The site on this target, restriction endonuclease subunit S from Eubacteriales (possibly a single domain of it), is a mostly helical surface where aliphatic and aromatic side chains lie among polar and charged ones. A binder has to cover the greasy parts without stranding a charge or hydrogen-bonding group away from water. All structures and outcomes here come from computer models, and none has been measured in the laboratory.

Target sequence: MFFSTSIAEKCDTGTFSQLIKETVGGDWGQEQPKGNYTSKVTCIRGTDIPALNLGSISAAPTRYILPKNLSSKRISADNIVVEISGGSPVQATGRVALIPDAVLAHHKEELICSNFCRVMNVRSEYLYFFFQYWTYLYRNGVMFNYENSSTGLKNFNFAAFVSEEKIQIPPIDIAKRFNAMLEPIYKEIFSVGFEIEKLGAARELLLPHLMLHDFSSR

Starting 70-residue minibinder: SFAERFAELRDRGERIPRTSGRMSSRERARAYVELIDDIFEFALESSGGNIFRFFYYLFFFLDFFRRRLR

Modelled complex:
Amino acid sequence: MFFSTSIAEKCDTGTFSQLIKETVGGDWGQEQPKGNYTSKVTCIRGTDIPALNLGSISAAPTRYILPKNLSSKRISADNIVVEISGGSPVQATGRVALIPDAVLAHHKEELICSNFCRVMNVRSEYLYFFFQYWTYLYRNGVMFNYENSSTGLKNFNFAAFVSEEKIQIPPIDIAKRFNAMLEPIYKEIFSVGFEIEKLGAARELLLPHLMLHDFSSR
Amino acid sequence: SFAERFAELRDRGERIPRTSGRMSSRERARAYVELIDDIFEFALESSGGNIFRFFYYLFFFLDFFRRRLR
């Protein structure tokens, strides 16, 4: 049987912090190149996360940041972006997007996140397990327990969540098998999302032309 | 029940079109993501804390779903 081999009857109880190698904060920069703000980037906001999980980055704005901030904050393959400020009474902060190599290869500009997000670099063997378990907890309202209210915005208590929320951590070989199963599925999802971006871009280019053409010949 | 939820997930996976037509590309992408999320939740909740059962259900459905995607 596929699972008849000796997997421990209870998994190791642990926390997300055990699986995180590093985190990096965001940068918002300038809307236009100005002075030393010469590094052109696409800046992922918390509001961009839902579309990113469907393979679309087209709404994320272009910004200009200091070159030193690009070198320290650029998003690498298989990083995860988490929203740490934002949300609403009915939508928790703490949602995540996975940035696989396919997204970086498809998108020509360097990526960073905004100051309202962070980038997580997780142990590669646990990438898809981490992402799916985090998403499960988010969907089930767990992040509401880790929010600090302030004027106008909710802040996700990232440090508390990753260090205190108990999760079931599988053996490394199981985590690797999970990656092997999910990686091709997400490649297909992102392939569909890239087609959505192409169709959206074509529509944006055509719409003004169609409106002008229709009325100019009357 | 367990049996009803199991069948629902399997039937949803079978009903997602492989190409656009009855369902737009965006609707298909959303349906895939939601199905993955629901499979993970079902497997975790149905495991009763048993990691063997969790990954058995999880891999069963993900393998079924992966074959649908090609």

The binder meets the target mainly through its second and third helices. Each mutant is compared with the parent sequence, meaning the best design up to that point, and every replacement is in the binder.

## F40L

The mutant carrying F40L is predicted to bind the target far less well than the parent sequence. Phe40, on helix 2, nestles among the target's Gln132, Tyr133, Tyr136 and Phe178, whereas the leucine mutant cannot be placed reliably. Leucine is hydrophobic too, but probably lacks the broad, flat face that suits these aromatic neighbours.

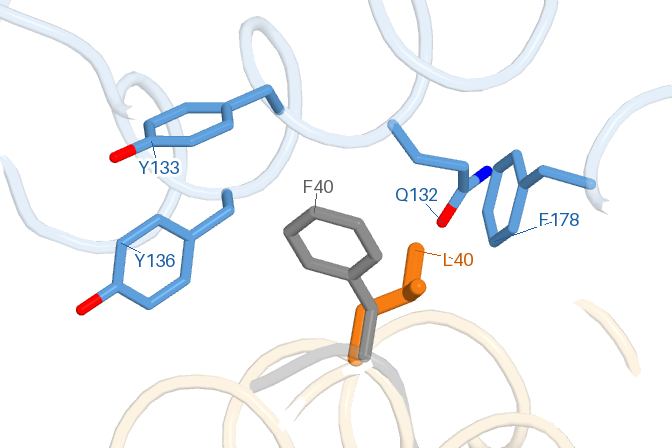
F40L laid onto the earlier design's pose, with the old side chain gray, the new one orange, and target residues Gln132, Tyr133, Tyr136 and Phe178 blue. The close-ups each come from a single predicted structure, whose polar contacts are dashed; only those that persist from model to model count as bonds in the text.

## Y32F

After Y32F, the modelled interface is plausibly as stable as before. Either ring at this helix 2 position rests against the target's Ile189, so the hydroxyl appears dispensable. Some helix 3 contacts shift without net benefit, and Tyr32 stays.

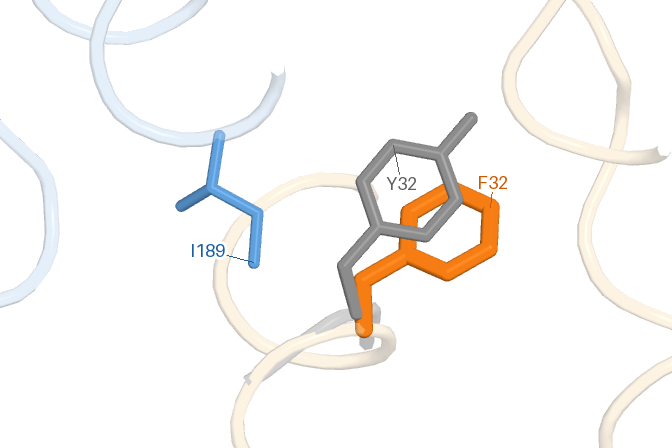
Y32F with target residue Ile189.

## E41H

Predicted affinity following E41H turns out far lower. Glu41, on helix 2, lies against the target's Tyr136 and forms a salt bridge with its Arg139. The histidine mutant has no dependable binding arrangement, perhaps because a mostly neutral ring cannot stand in for that carboxylate.

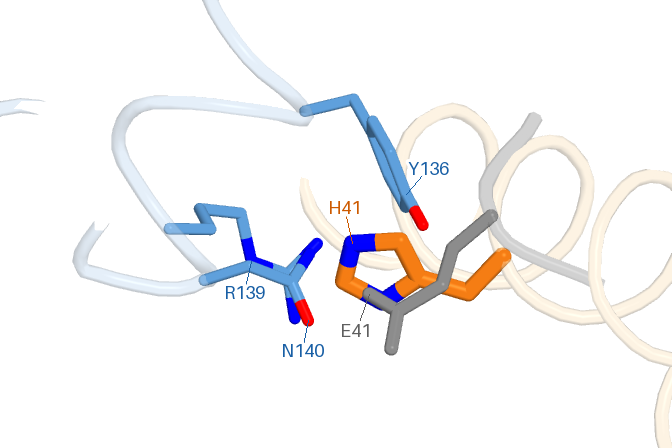
E41H with target residues Tyr136, Arg139 and Asn140.

## F52K

With F52K, the binder matches the parent sequence in predicted binding. Phe52, on helix 3, contacts the target's Phe3 and Ser4, while lysine lies against Ala8. Binder Ala29 also gains contact with target Leu54. The ring seems to contribute little here, but the replacement is not kept.

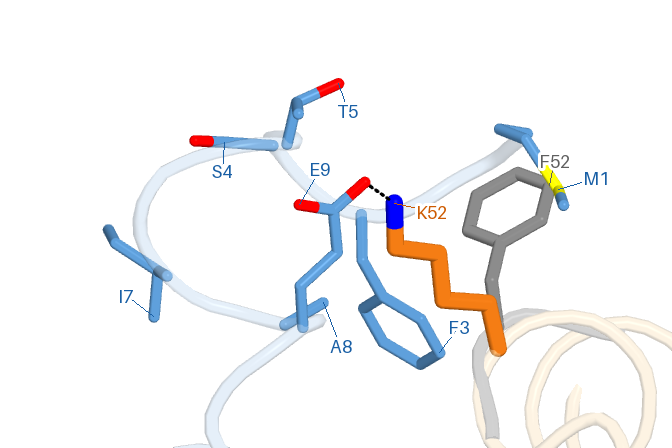
F52K beside the target's N-terminal stretch, including Phe3, Ser4 and Ala8.

## F52D

The interface after F52D is plausibly more stable in the model, and this mutant becomes the parent sequence. Aspartate gives up the ring's contacts and only grazes the target's Ile7 and Ala8. Elsewhere, binder Arg28 gains a salt bridge to Glu188, Ala29 meets Leu54 and Arg66 meets Pro184, while Phe55 leaves Phe129. A short side chain may let the whole binder settle better.

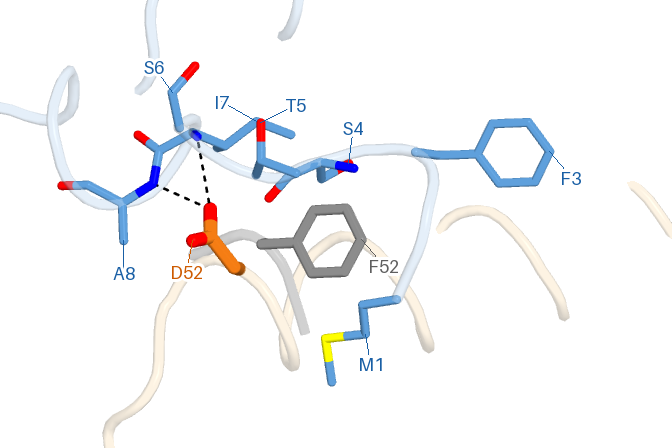
F52D with target residues including Phe3, Ser4, Ile7 and Ala8.

## F40I

Computed affinity following F40I is far lower, and no trustworthy complex emerges. Like leucine, isoleucine offers hydrocarbon without a ring, which suggests that the target pocket lined by Tyr133, Tyr136 and Phe178 needs the size or shape of phenylalanine.

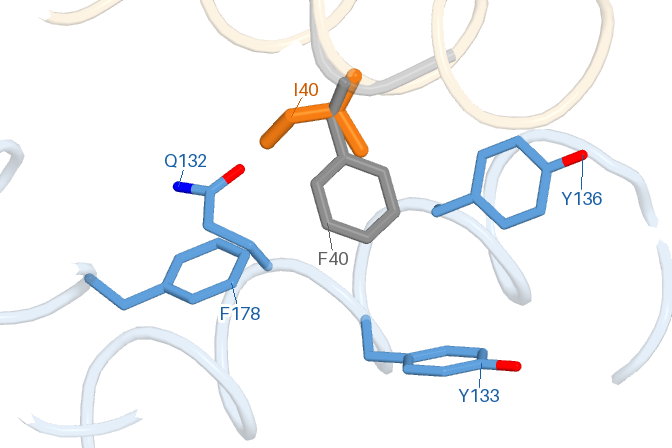
F40I with target residues Gln132, Tyr133, Tyr136 and Phe178.

## E45L

The E45L mutant is expected to bind about as well as the parent sequence. Glu45, on helix 2, has no persistent partner on the target, and leucine merely brushes Tyr136. It probably buries too little surface to matter, and Glu45 remains.

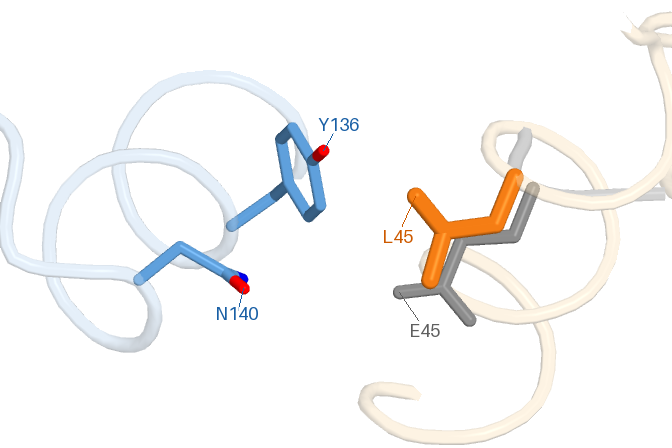
E45L with target residues Tyr136 and Asn140.

## F40D

F40D leaves the predicted interface far less stable, with no reliable placement of the binder. The ring is again missing from the target's aromatic pocket, and a carboxylate would probably add the cost of shedding its water there.

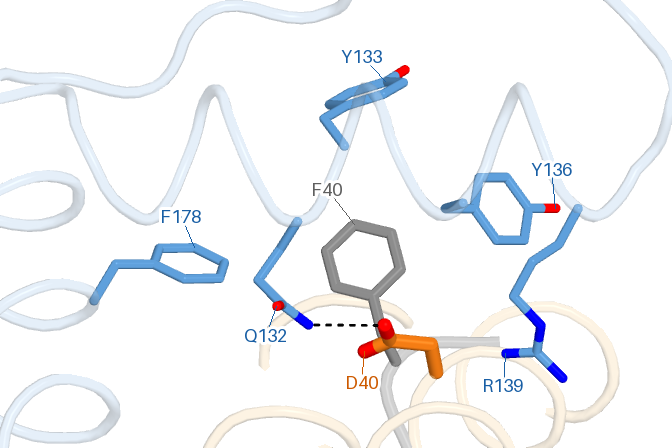
F40D with target residues Gln132, Tyr133, Tyr136, Arg139 and Phe178.

## D52W

Predicted affinity following D52W turns out lower. Where aspartate skims the target's Ile7 and Ala8, tryptophan presses against Phe3 and Ile174. Added hydrophobic contact does not pay here: with phenylalanine and lysine also trailing aspartate, the position appears to favor a short or acidic side chain.

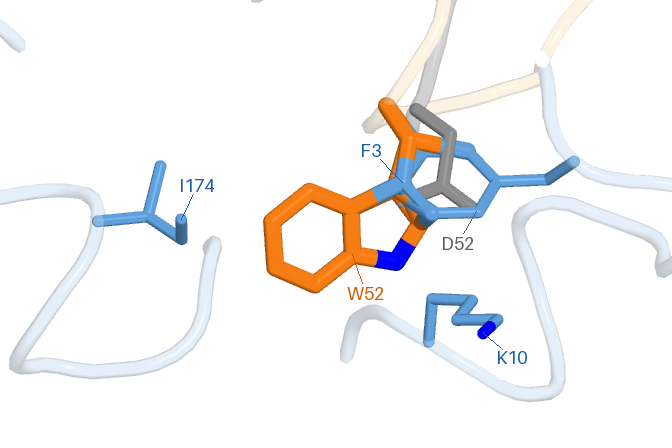
D52W, with the old binder laid onto the new pose, beside target residues Phe3, Lys10 and Ile174.

## A29G and F40A

Carrying A29G and F40A, the binder falls far behind the parent sequence in predicted binding, and its position becomes uncertain. Glycine removes the helix 2 methyl group that touches the target's Leu54, and alanine removes the ring from the aromatic pocket. The other mutants at position 40 suggest that losing the ring could suffice, but the effect of A29G is not isolated.

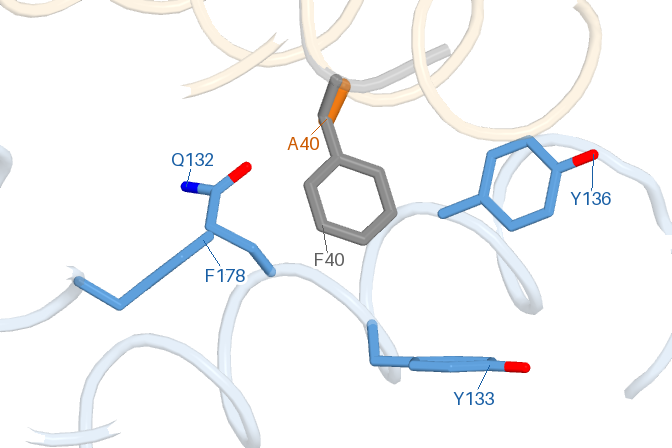
F40A with target residues Gln132, Tyr133, Tyr136 and Phe178.

## S20V

After S20V, the computed interface is plausibly more stable, and the replacement is carried forward. Neither serine nor valine at this loop position makes lasting contact with the target, so the contacts do not explain the gain.

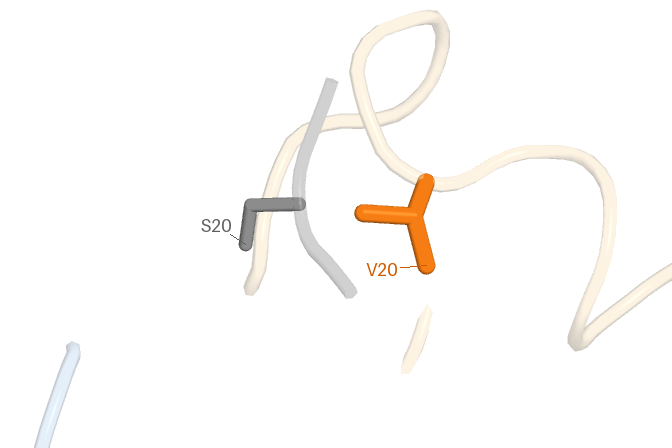
S20V, with no target residue close enough to be drawn.

## I51A

Modelled affinity following I51A is higher, making this mutant the parent sequence. Ile51, on helix 3, touches the target's Cys11, whereas alanine sits against Ala8. Next door, binder Asp52 gains a hydrogen bond to target Ser6, although Arg26 loses contact with Ile196. Trimming the side chain may let this end of the helix approach the target's N-terminal segment.

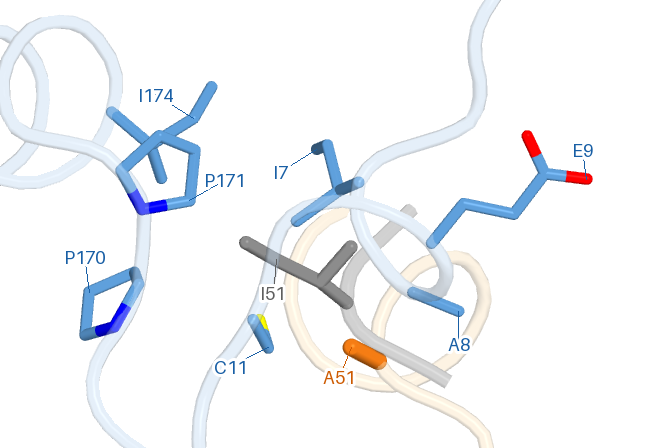
I51A with target residues including Ile7, Ala8 and Cys11.

## D37E

The binder with D37E equals the parent sequence in predicted binding. Asp37, on helix 2, lies against the target's Arg139 and hydrogen-bonds to it through the backbone. Glutamate keeps this, reaches Thr135 and adds a salt bridge to Arg139. Binder Asp38 and Glu41 already pair with that arginine, so another charge may add little. The replacement is not adopted.

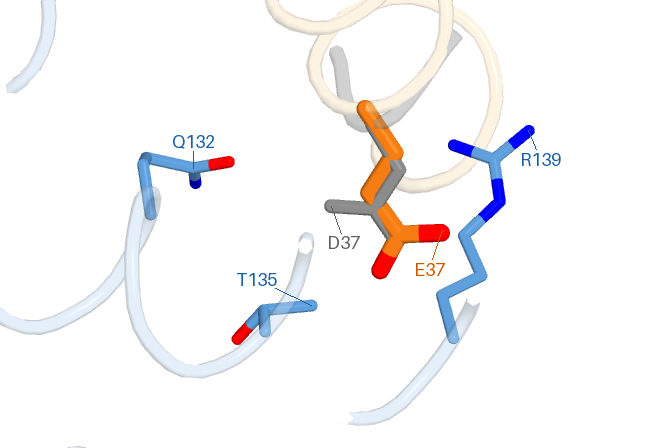
D37E with target residues Gln132, Thr135 and Arg139.

## S25G and D37Q

With S25G and D37Q together, the predicted interface is plausibly more stable, and both enter the parent sequence. On helix 2, Ser25 rests against the target's Ile196, while glycine only skims it and Val192. Gln37 retains the backbone hydrogen bond to target Arg139, adds a side-chain one and reaches Thr135. A neutral amide may suit a spot already rich in acids, but neither replacement can be credited alone.

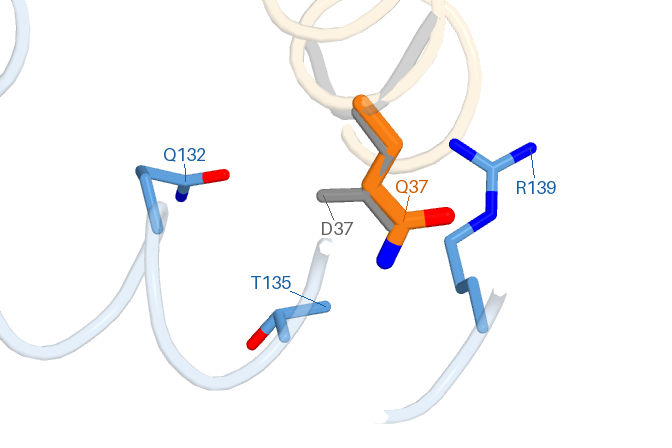
D37Q with target residues Gln132, Thr135 and Arg139.

## D63R

Expected affinity following D63R turns out lower. Aspartate and arginine at this helix 3 position both lie against the target's Met181, but binder Arg66 loses Met181 and Tyr32 loses Glu188. One possibility is that the new positive charge, a helical turn from Arg66, pushes that side chain away.

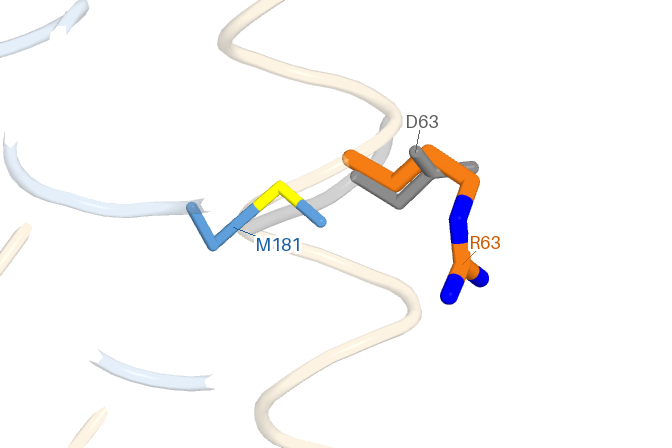
D63R with target residue Met181.

## R28K

The R28K mutant is predicted to bind on a par with the parent sequence, which keeps Arg28. The arginine, on helix 2, forms a salt bridge with the target's Glu188, while lysine finds no stable partner. That ion pair therefore seems to be worth little.

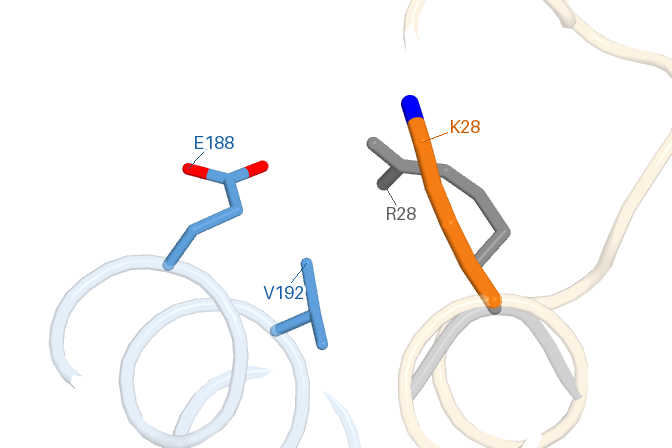
R28K with target residues Glu188 and Val192.

## Q37R and D38N

After Q37R and D38N, the modelled interface is far less stable. Arg37 still touches the target's Thr135 and Arg139, but loses the hydrogen bonds and brings like charges together. Asn38 gives up the aspartate's salt bridge and hardly reaches Arg139. Binder Glu34 picks up a bridge to that arginine, while Tyr32 and Arg66 lose contact with Glu188 and Pro184, respectively. Repulsion and lost charge pairing could both contribute.

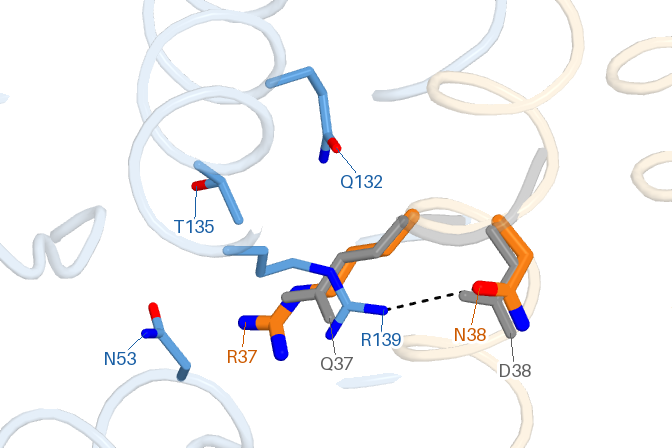
Q37R and D38N with target residues Asn53, Gln132, Thr135 and Arg139.

## V33A and D52Q

Predicted affinity following V33A and D52Q is far lower. Val33, on helix 2, lies against the target's Leu54 and Ile189, which alanine scarcely reaches. Asp52 by now hydrogen-bonds to target Ser6 and the backbone of Ile7, whereas glutamine simply rests on Ala8. Binder Ala51 and Phe55 shift toward Cys11, and Gln37 loses its backbone bond to Arg139. Either replacement, or both, could be responsible.

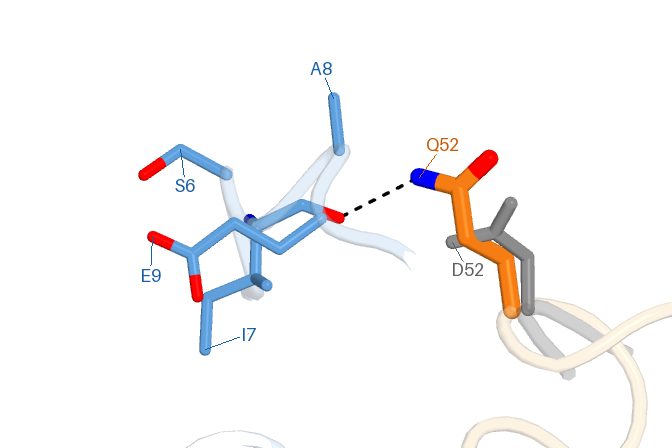
D52Q with target residues Ser6, Ile7, Ala8 and Glu9.

## What this target wants from a binder

The best design carries S20V, S25G, D37Q, I51A and F52D. It is predicted to bind far better than the starting design, with a confidently modelled interface.

Final sequence: SFAERFAELRDRGERIPRTVGRMSGRERARAYVELIQDIFEFALESSGGNADRFFYYLFFFLDFFRRRLR

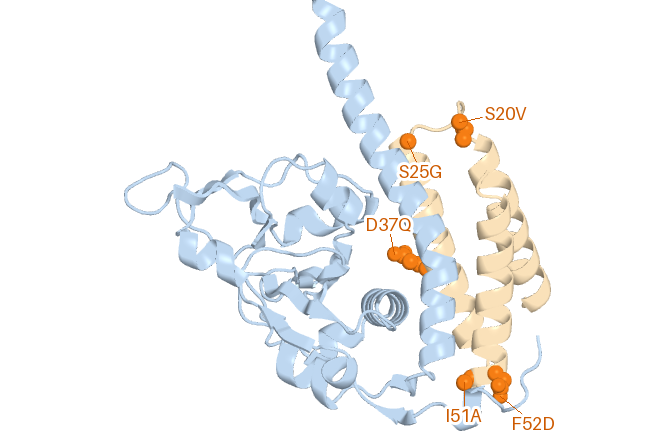
The final complex, with the target pale blue, the binder pale orange and the side chains that differ from the start as orange spheres.

The predictions favor a hydrophobic core with binder Phe40 in the target's pocket of Tyr133, Tyr136 and Phe178. Binder Val33 and Ile36 cover Leu54, Ile185 and Ile189 between them, and a ring at position 32 adds to this patch. On helix 3, Phe55, Leu58, Phe59 and Leu62 cover the target's Ile174, Phe178 and Met181, though none of the four is varied here.

Around the target's Arg139, the models favor glutamate at binder position 41, with Asp38 and Gln37 alongside, the last two supported only by paired replacements. Near the target's N-terminus they favor small side chains: alanine at 51 and a hydrogen-bonding aspartate at 52. Valine at 20 is preferred for reasons the interface does not reveal.

The predictions argue against aliphatic or acidic residues at 40, histidine at 41, tryptophan at 52 and arginine at 63. They also disfavor making the surface opposite Arg139 more positive, and combining alanine at 33 with glutamine at 52.